The target is a GST N-terminal domain-containing protein from Oomycota.

Target sequence: MAAFSSIKLTYFNFGGRAELVRLALYIGGIPFEDKRLSREEFGALKSSFPLGQVPVLEVDGQVLTQTDAILRYVRRTSRWPLPN

Starting binder sequence: SAEEVLDAFMDVVRALDRYEASGSESDLIAYIEAISKAMGLAAAEMSELRRQMREGAGDLDELQRRYNVYKKFYDTLLKVKKEAVAELAAR

Predicted structure:
């Protein structure tokens, strides 16, 4: 557990892609704060995100964007074999 | 294996990327098929874990936790699959 002291995912509350990203974190055994946005909330917060986009994964203050980068991070640093 | 489940999940993500880029019916079908494969592999892991729990093999709490992870994986993908199938049917 020592590898993850503060993990937060910000992403939409809708869409299959959002659920797949959350699922990746779950099966990777990564506890995380699940910040879910409506379209309206995203619009209000858009300028605060690195590329004006979601998903955004914050790991101890460091920011990962884009689904592929997040999934590579999860695979590299998680206990993905745990479900075996 | 858990690695097979993970690889199948990555195939689901890749299939979704392709479908989102193309919008084609064939890519949507491939996406649905990828989801079904991942679900099948997860179900196989759940069956093996259930067998181990029945036989008292190992730490029951850990076996239950692993089973619950695969069940969440399966149930979530089922929801995602149903949405994709509905989209295909609406074409």
């Amino acid at each position: 557990m020592a590898a993850f002291s503060s993990i937060k995912l910000t992403y939409f509350n809708f869409g299959g892609r959002a659920e797949l990203v959350r699922l990746a974190l779950y099966i990777g055994g990564i506890p995380f704060e699940d910040k879910r946005l409506s379209r309206e909330e995203f619009g209000a917060l858009k300028s605060s995100f690195p590329l004006g986009q979601v998903p955004v994964l914050e790991v101890d203050g460091q920011v990962l964007t884009q689904t592929d980068a997040i999934l590579r991070y999860v695979r590299r640093t998680s206990r993905w074999p745990l479900p075996n | 294996s858990a690695e097979e489940v993970l690889d199948a999940f990555m195939d689901v993500v890749r299939a979704l990327d392709r479908y989102e880029a193309s919008g084609s019916e064939s890519d949507l079908i491939a996406y649905i098929e990828a989801i079904s494969k991942a679900m099948g592999l997860a179900a196989a892991e759940m069956s093996e874990l259930r067998r181990q729990m029945r036989e008292g093999a190992g730490d029951l709490d850990e076996l239950q936790r692993r089973y619950n992870v695969y069940k969440k994986f399966y149930d979530t993908l089922l929801k995602v699959k149903k949405e994709a199938v509905a989209e295909l049917a609406a074409r």

All structures and binding effects described here are model predictions, and experiments might show something different.

## Candidate 1

With serine in place of Ala2, glutamine in place of Glu3 and glutamate in place of Leu6, the binder ranks better than the starting design and becomes the parent. All three positions lie in its first helix. Glu6 keeps the leucine's contact with target Trp80 but loses that with target Arg75, Ser2 only grazes target Pro81 and Leu82, and position 3 has no steady partner before or after. These contacts do not explain the gain.

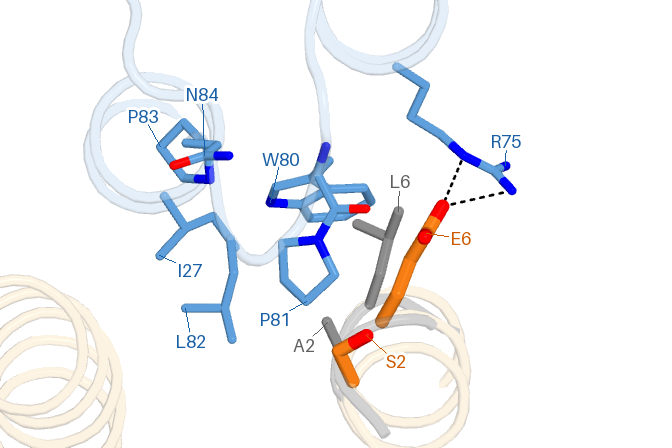
Glutamate in place of Leu6 and serine in place of Ala2 near target Arg75, Trp80 and Pro81, with old side chains gray, new ones orange and target residues blue. Each close-up shows one of several predicted models, with close polar atoms joined by dashes; the text goes by what most predictions agree on, which may be fewer bonds.

## Candidate 2

Phenylalanine in place of Glu6, methionine in place of Phe9, asparagine in place of Glu20 and isoleucine in place of Val80 are together expected to reduce affinity. Phe6 adds packing on target Arg75, but Met9 trades target Leu23 for Trp80, and neutral Asn20 gives up the salt bridge to target Arg17. In the third helix, Ile80 shifts from target Glu19 to Leu20. The lost ring and ion pair are both plausible costs, and the parent stays.

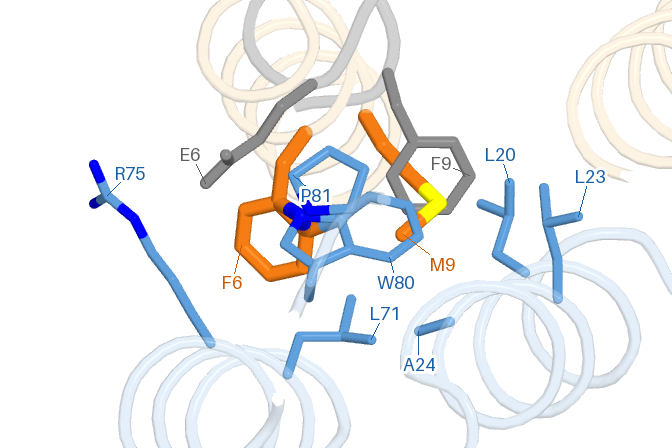
Methionine in place of Phe9 and phenylalanine in place of Glu6, with target Leu20, Leu23, Arg75 and Trp80.

## Candidate 3

This candidate has leucine in place of Phe9, glutamate in place of Val12 and tyrosine in place of Thr76, and it ranks far worse, with no reliable bound structure. In the parent, these positions cover target Leu20, Leu23 and Ala24. Putting a carboxylate against that nonpolar patch is probably costly, although the smaller Leu9 or bulkier Tyr76 could also spoil the fit.

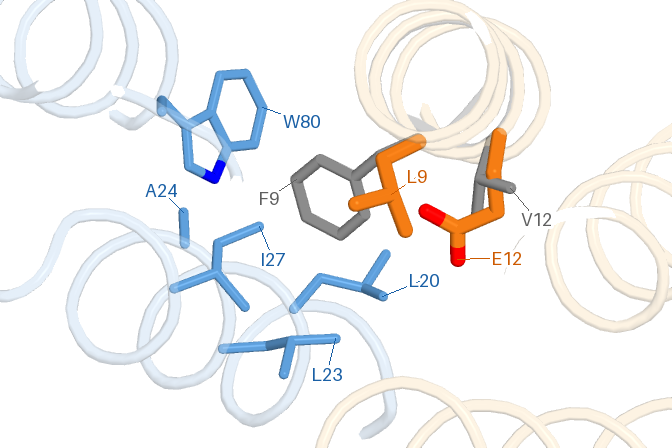
Leucine in place of Phe9 and glutamate in place of Val12, overlaid on the parent's pose beside target Leu20, Leu23 and Ala24.

## Candidate 4

Given aspartate in place of Glu20, lysine in place of Arg65 and threonine in place of Val80, computed binding goes down. Asp20 still pairs with target Arg17, but the binder's Asp17 no longer does. Lys65 loses the arginine's contact with target Asn84, and Thr80 retains target Gly16 while letting go of Glu19. Several small losses may add up, even though each mutation looks conservative.

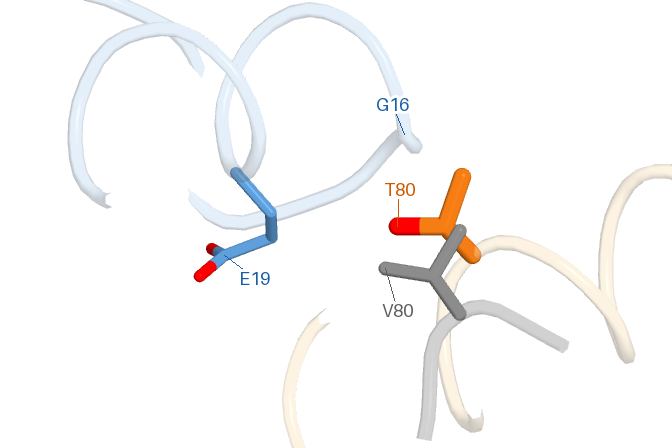
Threonine in place of Val80, with target Gly16 and Glu19.

## Candidate 5

Alanine in place of Phe9, aspartate in place of Glu20, glutamate in place of Arg65 and aspartate in place of Phe73 make the design far less likely to bind, by the model. No dependable pose emerges. The parent's two phenylalanines meet at target Leu23 and between them also cover target Leu20, Ala24 and Ile27. Reducing one to a methyl group and charging the other presumably dismantles this hydrophobic core.

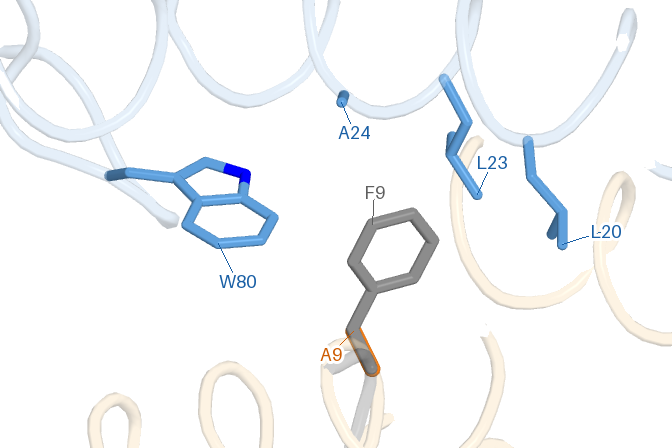
Alanine in place of Phe9, overlaid on the parent's pose with target Leu20, Leu23, Ala24 and Trp80.

## Candidate 6

The combination of glutamine in place of Val13, asparagine in place of Val80 and glutamine in place of Glu83 is computed to be highly unfavorable, leaving the binder's placement uncertain. In the parent, Val13 rests on target Leu71, Val80 lies against target Gly16 and Glu19, and Glu83 just brushes the same glycine. Amides need hydrogen-bond partners when buried, and the sites these valines fill may offer too few.

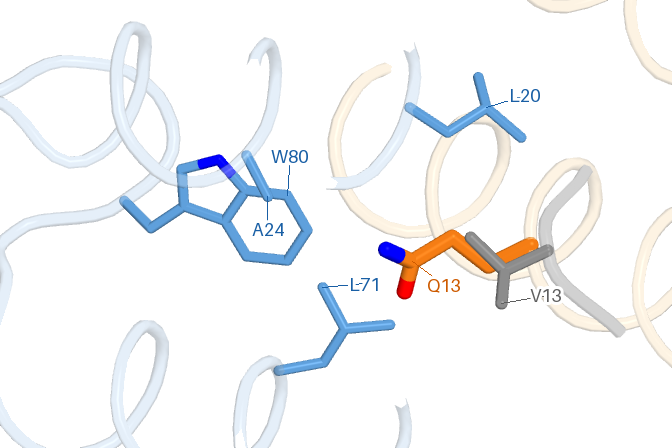
Glutamine in place of Val13, overlaid on the parent's pose with target Leu20, Ala24, Leu71 and Trp80.

## Candidate 7

With leucine in place of Glu6, leucine in place of Tyr70 and phenylalanine in place of Thr76, computed binding falls sharply, and the model settles on no pose. The parent uses these positions to touch target Trp80, Leu82 and Leu23, respectively. Since the starting design docks with Leu6, suspicion falls more on the ring removed at position 70 or the ring crowded in at 76.

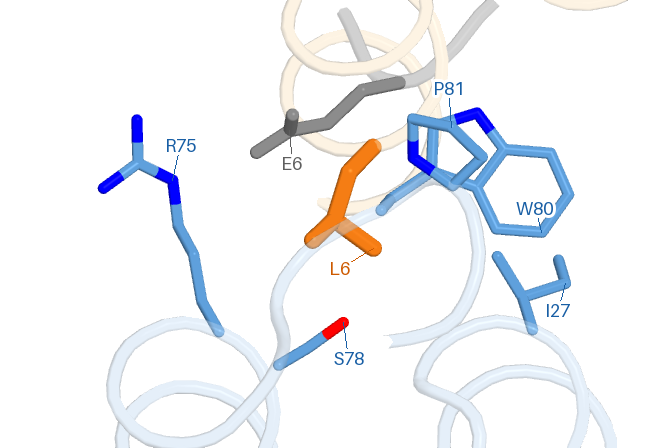
Leucine in place of Glu6, with target Ile27, Arg75 and Trp80.

## Candidate 8

Methionine in place of Glu6 and arginine in place of each of Phe9, Val69 and Lys72 are expected to reduce affinity greatly. The complex cannot be modelled with confidence. The parent's Phe9 lies on target Leu20, Leu23 and Ala24, and its Val69 on target Ile27 and Leu82. Burying charged groups in these greasy sites seems a likelier cause than the modest change at position 72, beside target Tyr26.

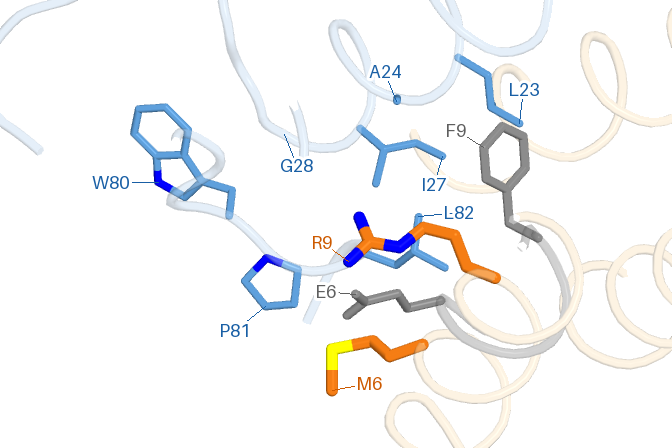
Arginine in place of Phe9 and methionine in place of Glu6, with target Leu23, Ala24, Ile27 and Trp80.

## Candidate 9

A design with isoleucine in place of Phe9, leucine in place of Val13 and tyrosine in place of Lys72 ranks worse. Leu13 adds target Leu20 to its contact with Leu71, and Tyr72 adds target Leu23 to Tyr26. Ile9, however, leaves target Leu20 and Ala24 while picking up Ile27, and the binder's Met10 and Val69 lose target Arg75 and Leu82, respectively. Hydrophobicity alone may not substitute for the shape of the Phe9 ring.

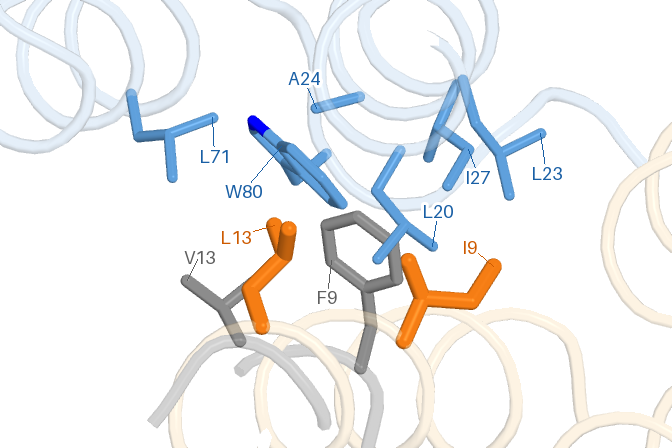
Isoleucine in place of Phe9 and leucine in place of Val13, with target Leu20, Leu23, Ile27 and Leu71.

## Candidate 10

Isoleucine in place of Met10, arginine in place of Glu20 and phenylalanine in place of Tyr70 leave the design less likely to bind, by the model. Phe70 preserves packing on target Leu82, but Ile10 hardly reaches target Arg75, which the longer methionine lies against. Arg20 sets a positive charge beside target Arg17, turning an attraction into a probable repulsion.

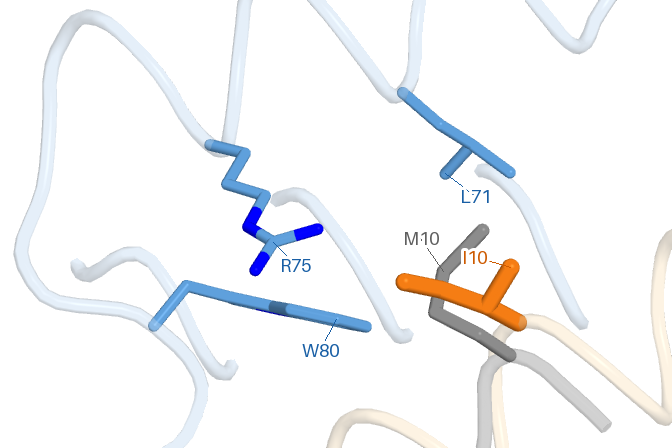
Isoleucine in place of Met10, with target Leu71, Arg75 and Trp80.

## Candidate 11

Here the binder takes leucine in place of Glu6, tyrosine in place of Phe73 and serine in place of Leu77, and it ranks far worse. Position 6 moves from target Trp80 to Ile27, while small, polar Ser77 loses the leucine's hold on target Leu23. Tyr73 keeps target Leu23 and Ile27 but brings a hydroxyl to a nonpolar surface. The binder's Met10 also leaves target Arg75, and its Val69 trades target Leu82 for Trp80, suggesting a broadly disturbed fit.

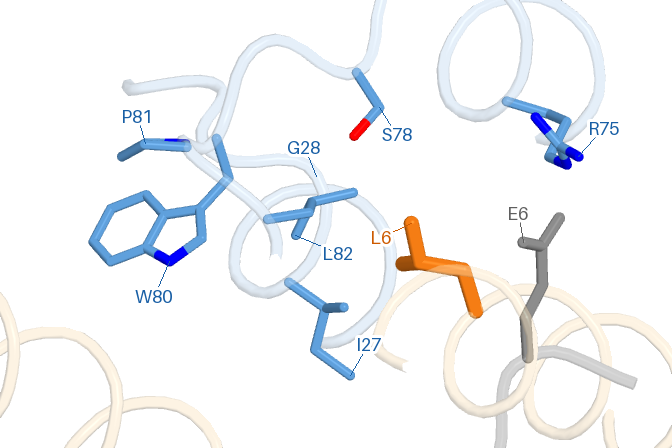
Leucine in place of Glu6, with target Ile27, Arg75, Trp80 and Leu82.

## Candidate 12

Methionine in place of Ser2, glutamate in place of Phe9, aspartate in place of Glu20 and glutamine in place of Phe73 are computed to be strongly unfavorable, and no credible pose results. As in candidate 5, both rings over target Leu23 are gone. Their polar replacements would have to shed water with little compensation, which probably matters more than the changes at either end of the first helix.

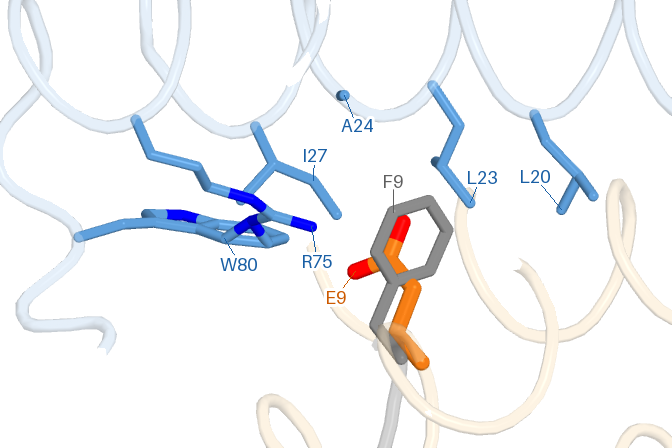
Glutamate in place of Phe9, with target Leu20, Leu23, Ala24 and Ile27.

## Candidate 13

With tryptophan in place of Glu6, glutamine in place of Glu20 and threonine in place of Tyr70, computed binding goes down, so candidate 1 remains the parent. Trp6 spreads over target Ile27, Arg75 and Trp80, but the binder's Met10 loses that arginine. Gln20 offers target Arg17 a hydrogen bond instead of a salt bridge, and Thr70 falls short of target Leu82. The extra aromatic surface apparently does not offset these losses.

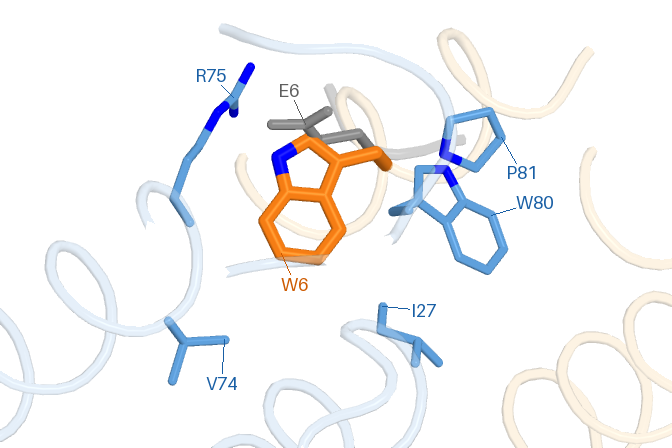
Tryptophan in place of Glu6, with target Ile27, Arg75 and Trp80.

## Candidate 14

Aspartate in place of Met10, leucine in place of Val13 and phenylalanine in place of Val69 are expected to enhance affinity, and this design becomes the parent. Asp10 converts packing against target Arg75 into a salt bridge. Leu13 extends from target Leu71 to Leu20 and Arg75. Phe69 keeps target Ile27 and Leu82 and adds Tyr26, Trp80 and Pro81, its ring spanning a target helix and the C-terminal loop.

Elsewhere, the binder's Ser2 gains a hydrogen bond to target Trp80, its Glu83 settles on target Gly16, and its Glu87 replaces its Asp17 as a partner of target Arg17. Charge pairing and fuller packing may both contribute, but no mutation is isolated, and Leu13 also appears in the lower-ranked candidate 9.

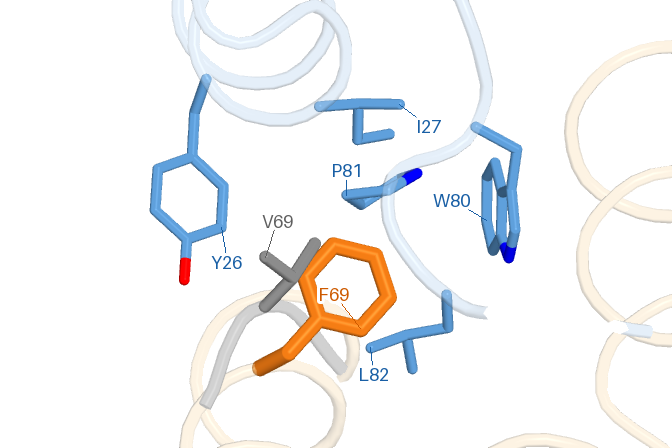
Phenylalanine in place of Val69, with target Tyr26, Ile27, Trp80, Pro81 and Leu82.

## Candidate 15

Phenylalanine in place of both Leu16 and Tyr19, glutamate in place of Asp61 and arginine in place of Lys72 make the design more likely to bind, by the model, and all are carried into a new parent. Whereas Leu16 only skims target Arg17, Leu20 and Leu71, Phe16 packs against them and reaches target Thr67 and Asp68. Position 19 still scarcely meets target Arg17, position 61 has no steady partner, and position 72 stays on target Tyr26. Filling spare room at position 16 is thus the likeliest explanation, though it is not tested alone.

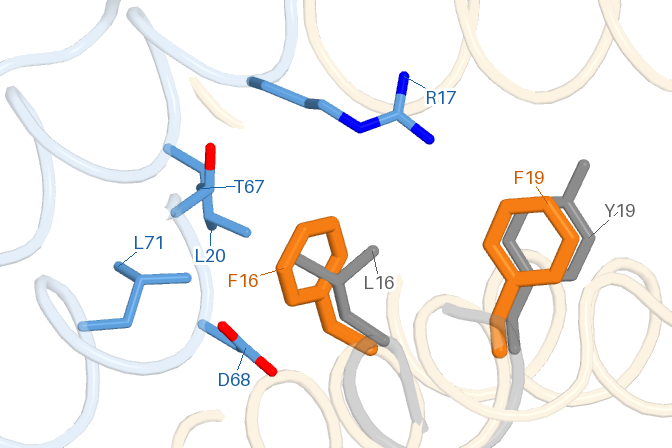
Phenylalanine in place of Leu16 and Tyr19, with target Arg17, Leu20, Thr67, Asp68 and Leu71.

## Candidate 16

With glutamate in place of Arg14, leucine in place of Ile35 and glutamine in place of Arg66, the design ranks about the same, and the parent is retained. Neither position 14 nor position 35, in the second helix, makes steady contact with the target. Gln66 keeps target Leu82 but loses Pro83, a peripheral contact that seems to matter little.

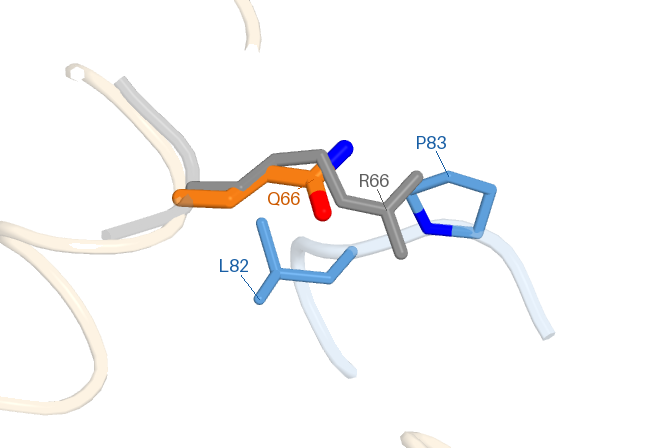
Glutamine in place of Arg66, with target Leu82 and Pro83.

## Candidate 17

Phenylalanine in place of Val5, tryptophan in place of Phe9, serine in place of Arg72 and arginine in place of Leu77 send computed binding steeply down, with no trustworthy pose. The parent's Phe9 is already enclosed by target Leu23, Ala24, Ile27, Arg75 and Trp80, and its Val5 also touches that tryptophan, so larger rings may not fit. Shortening the side chain on target Tyr26 and placing a charge by target Leu23 could be just as damaging.

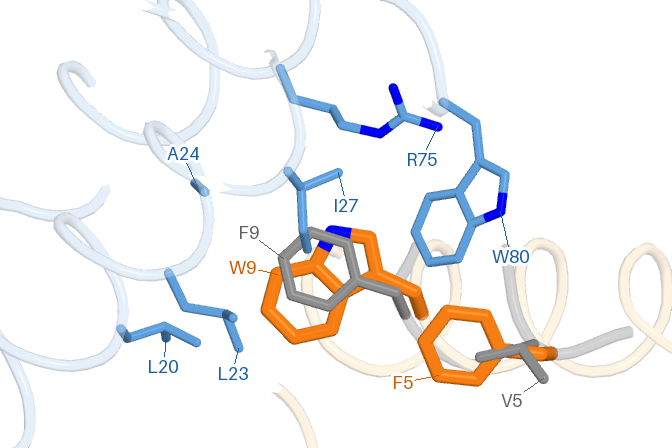
Tryptophan in place of Phe9 and phenylalanine in place of Val5, overlaid on the parent's pose with target Leu23, Ile27, Arg75 and Trp80.

## Candidate 18

Methionine in place of Glu20, tyrosine in place of Lys37 and arginine in place of Gln64 leave computed binding essentially unchanged, and are not kept. Positions 37 and 64 have no steady target contact in either form. Met20 exchanges the salt bridge with target Arg17 for packing on target Arg17 and Asp68. That bridge therefore looks dispensable here, perhaps because the new packing compensates or because the parent also engages the arginine through its Glu87.

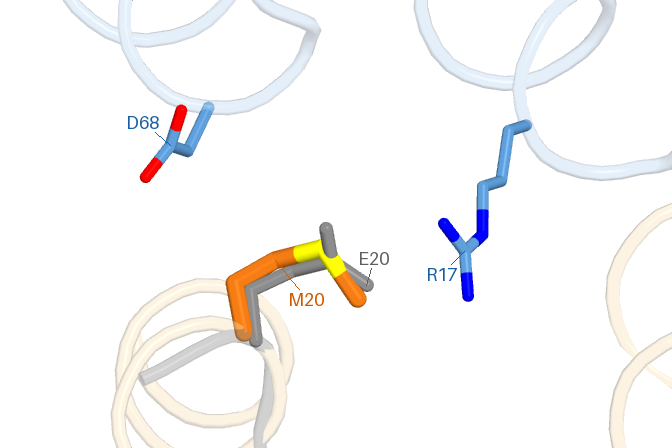
Methionine in place of Glu20, with target Arg17 and Asp68.

## What the target asks of a binder

The best design is candidate 15, which accumulates the mutations of candidates 1, 14 and 15. It ranks far better than the start and has a confidently predicted interface.

Final binder sequence: SSQEVEDAFDDVLRAFDRFEASGSESDLIAYIEAISKAMGLAAAEMSELRRQMREGAGDLEELQRRYNFYKRFYDTLLKVKKEAVAELAAR

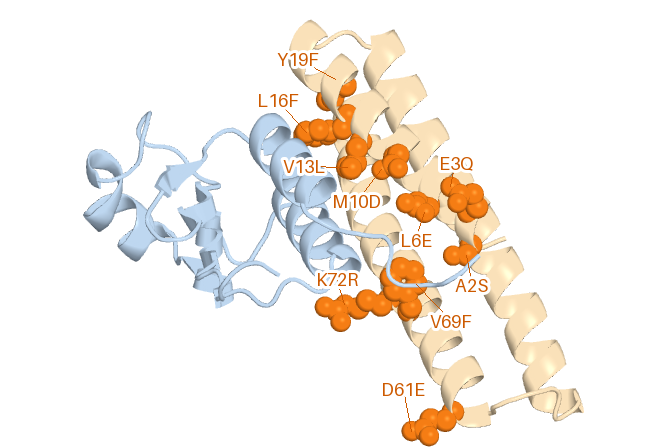
The whole final complex, with the target pale blue, the binder pale orange and side chains that differ from the start as orange spheres.

The predictions favor a closely fitted hydrophobic core, presented by the binder's first and third helices. Phe9 and Phe73 cover target Leu23, Ile27 and Trp80, supported by Leu77 on target Leu23. Every candidate that replaces Phe9 ranks lower, though always with other mutations present. Leucine at 13 and phenylalanine at 16 suit the surface around target Leu20 and Leu71, while rings at 69 and 70 engage the target's C-terminal loop at Leu82. Compact Thr76 and Val80 lie against target Glu19.

Around this core, the model favors acidic side chains facing the target's arginines. The binder's Glu6 and Asp10 pair with target Arg75, its Glu20 and Glu87 with target Arg17, and its Asp17 with target Arg72, despite the nearby target Asp68. Methionine also appears acceptable at position 20.

With the caution that mutations are only tested in groups, the predictions argue against charged or polar groups in the core, large rings at position 76, a return to hydrophobic residues at position 6, and a positive charge facing target Arg17.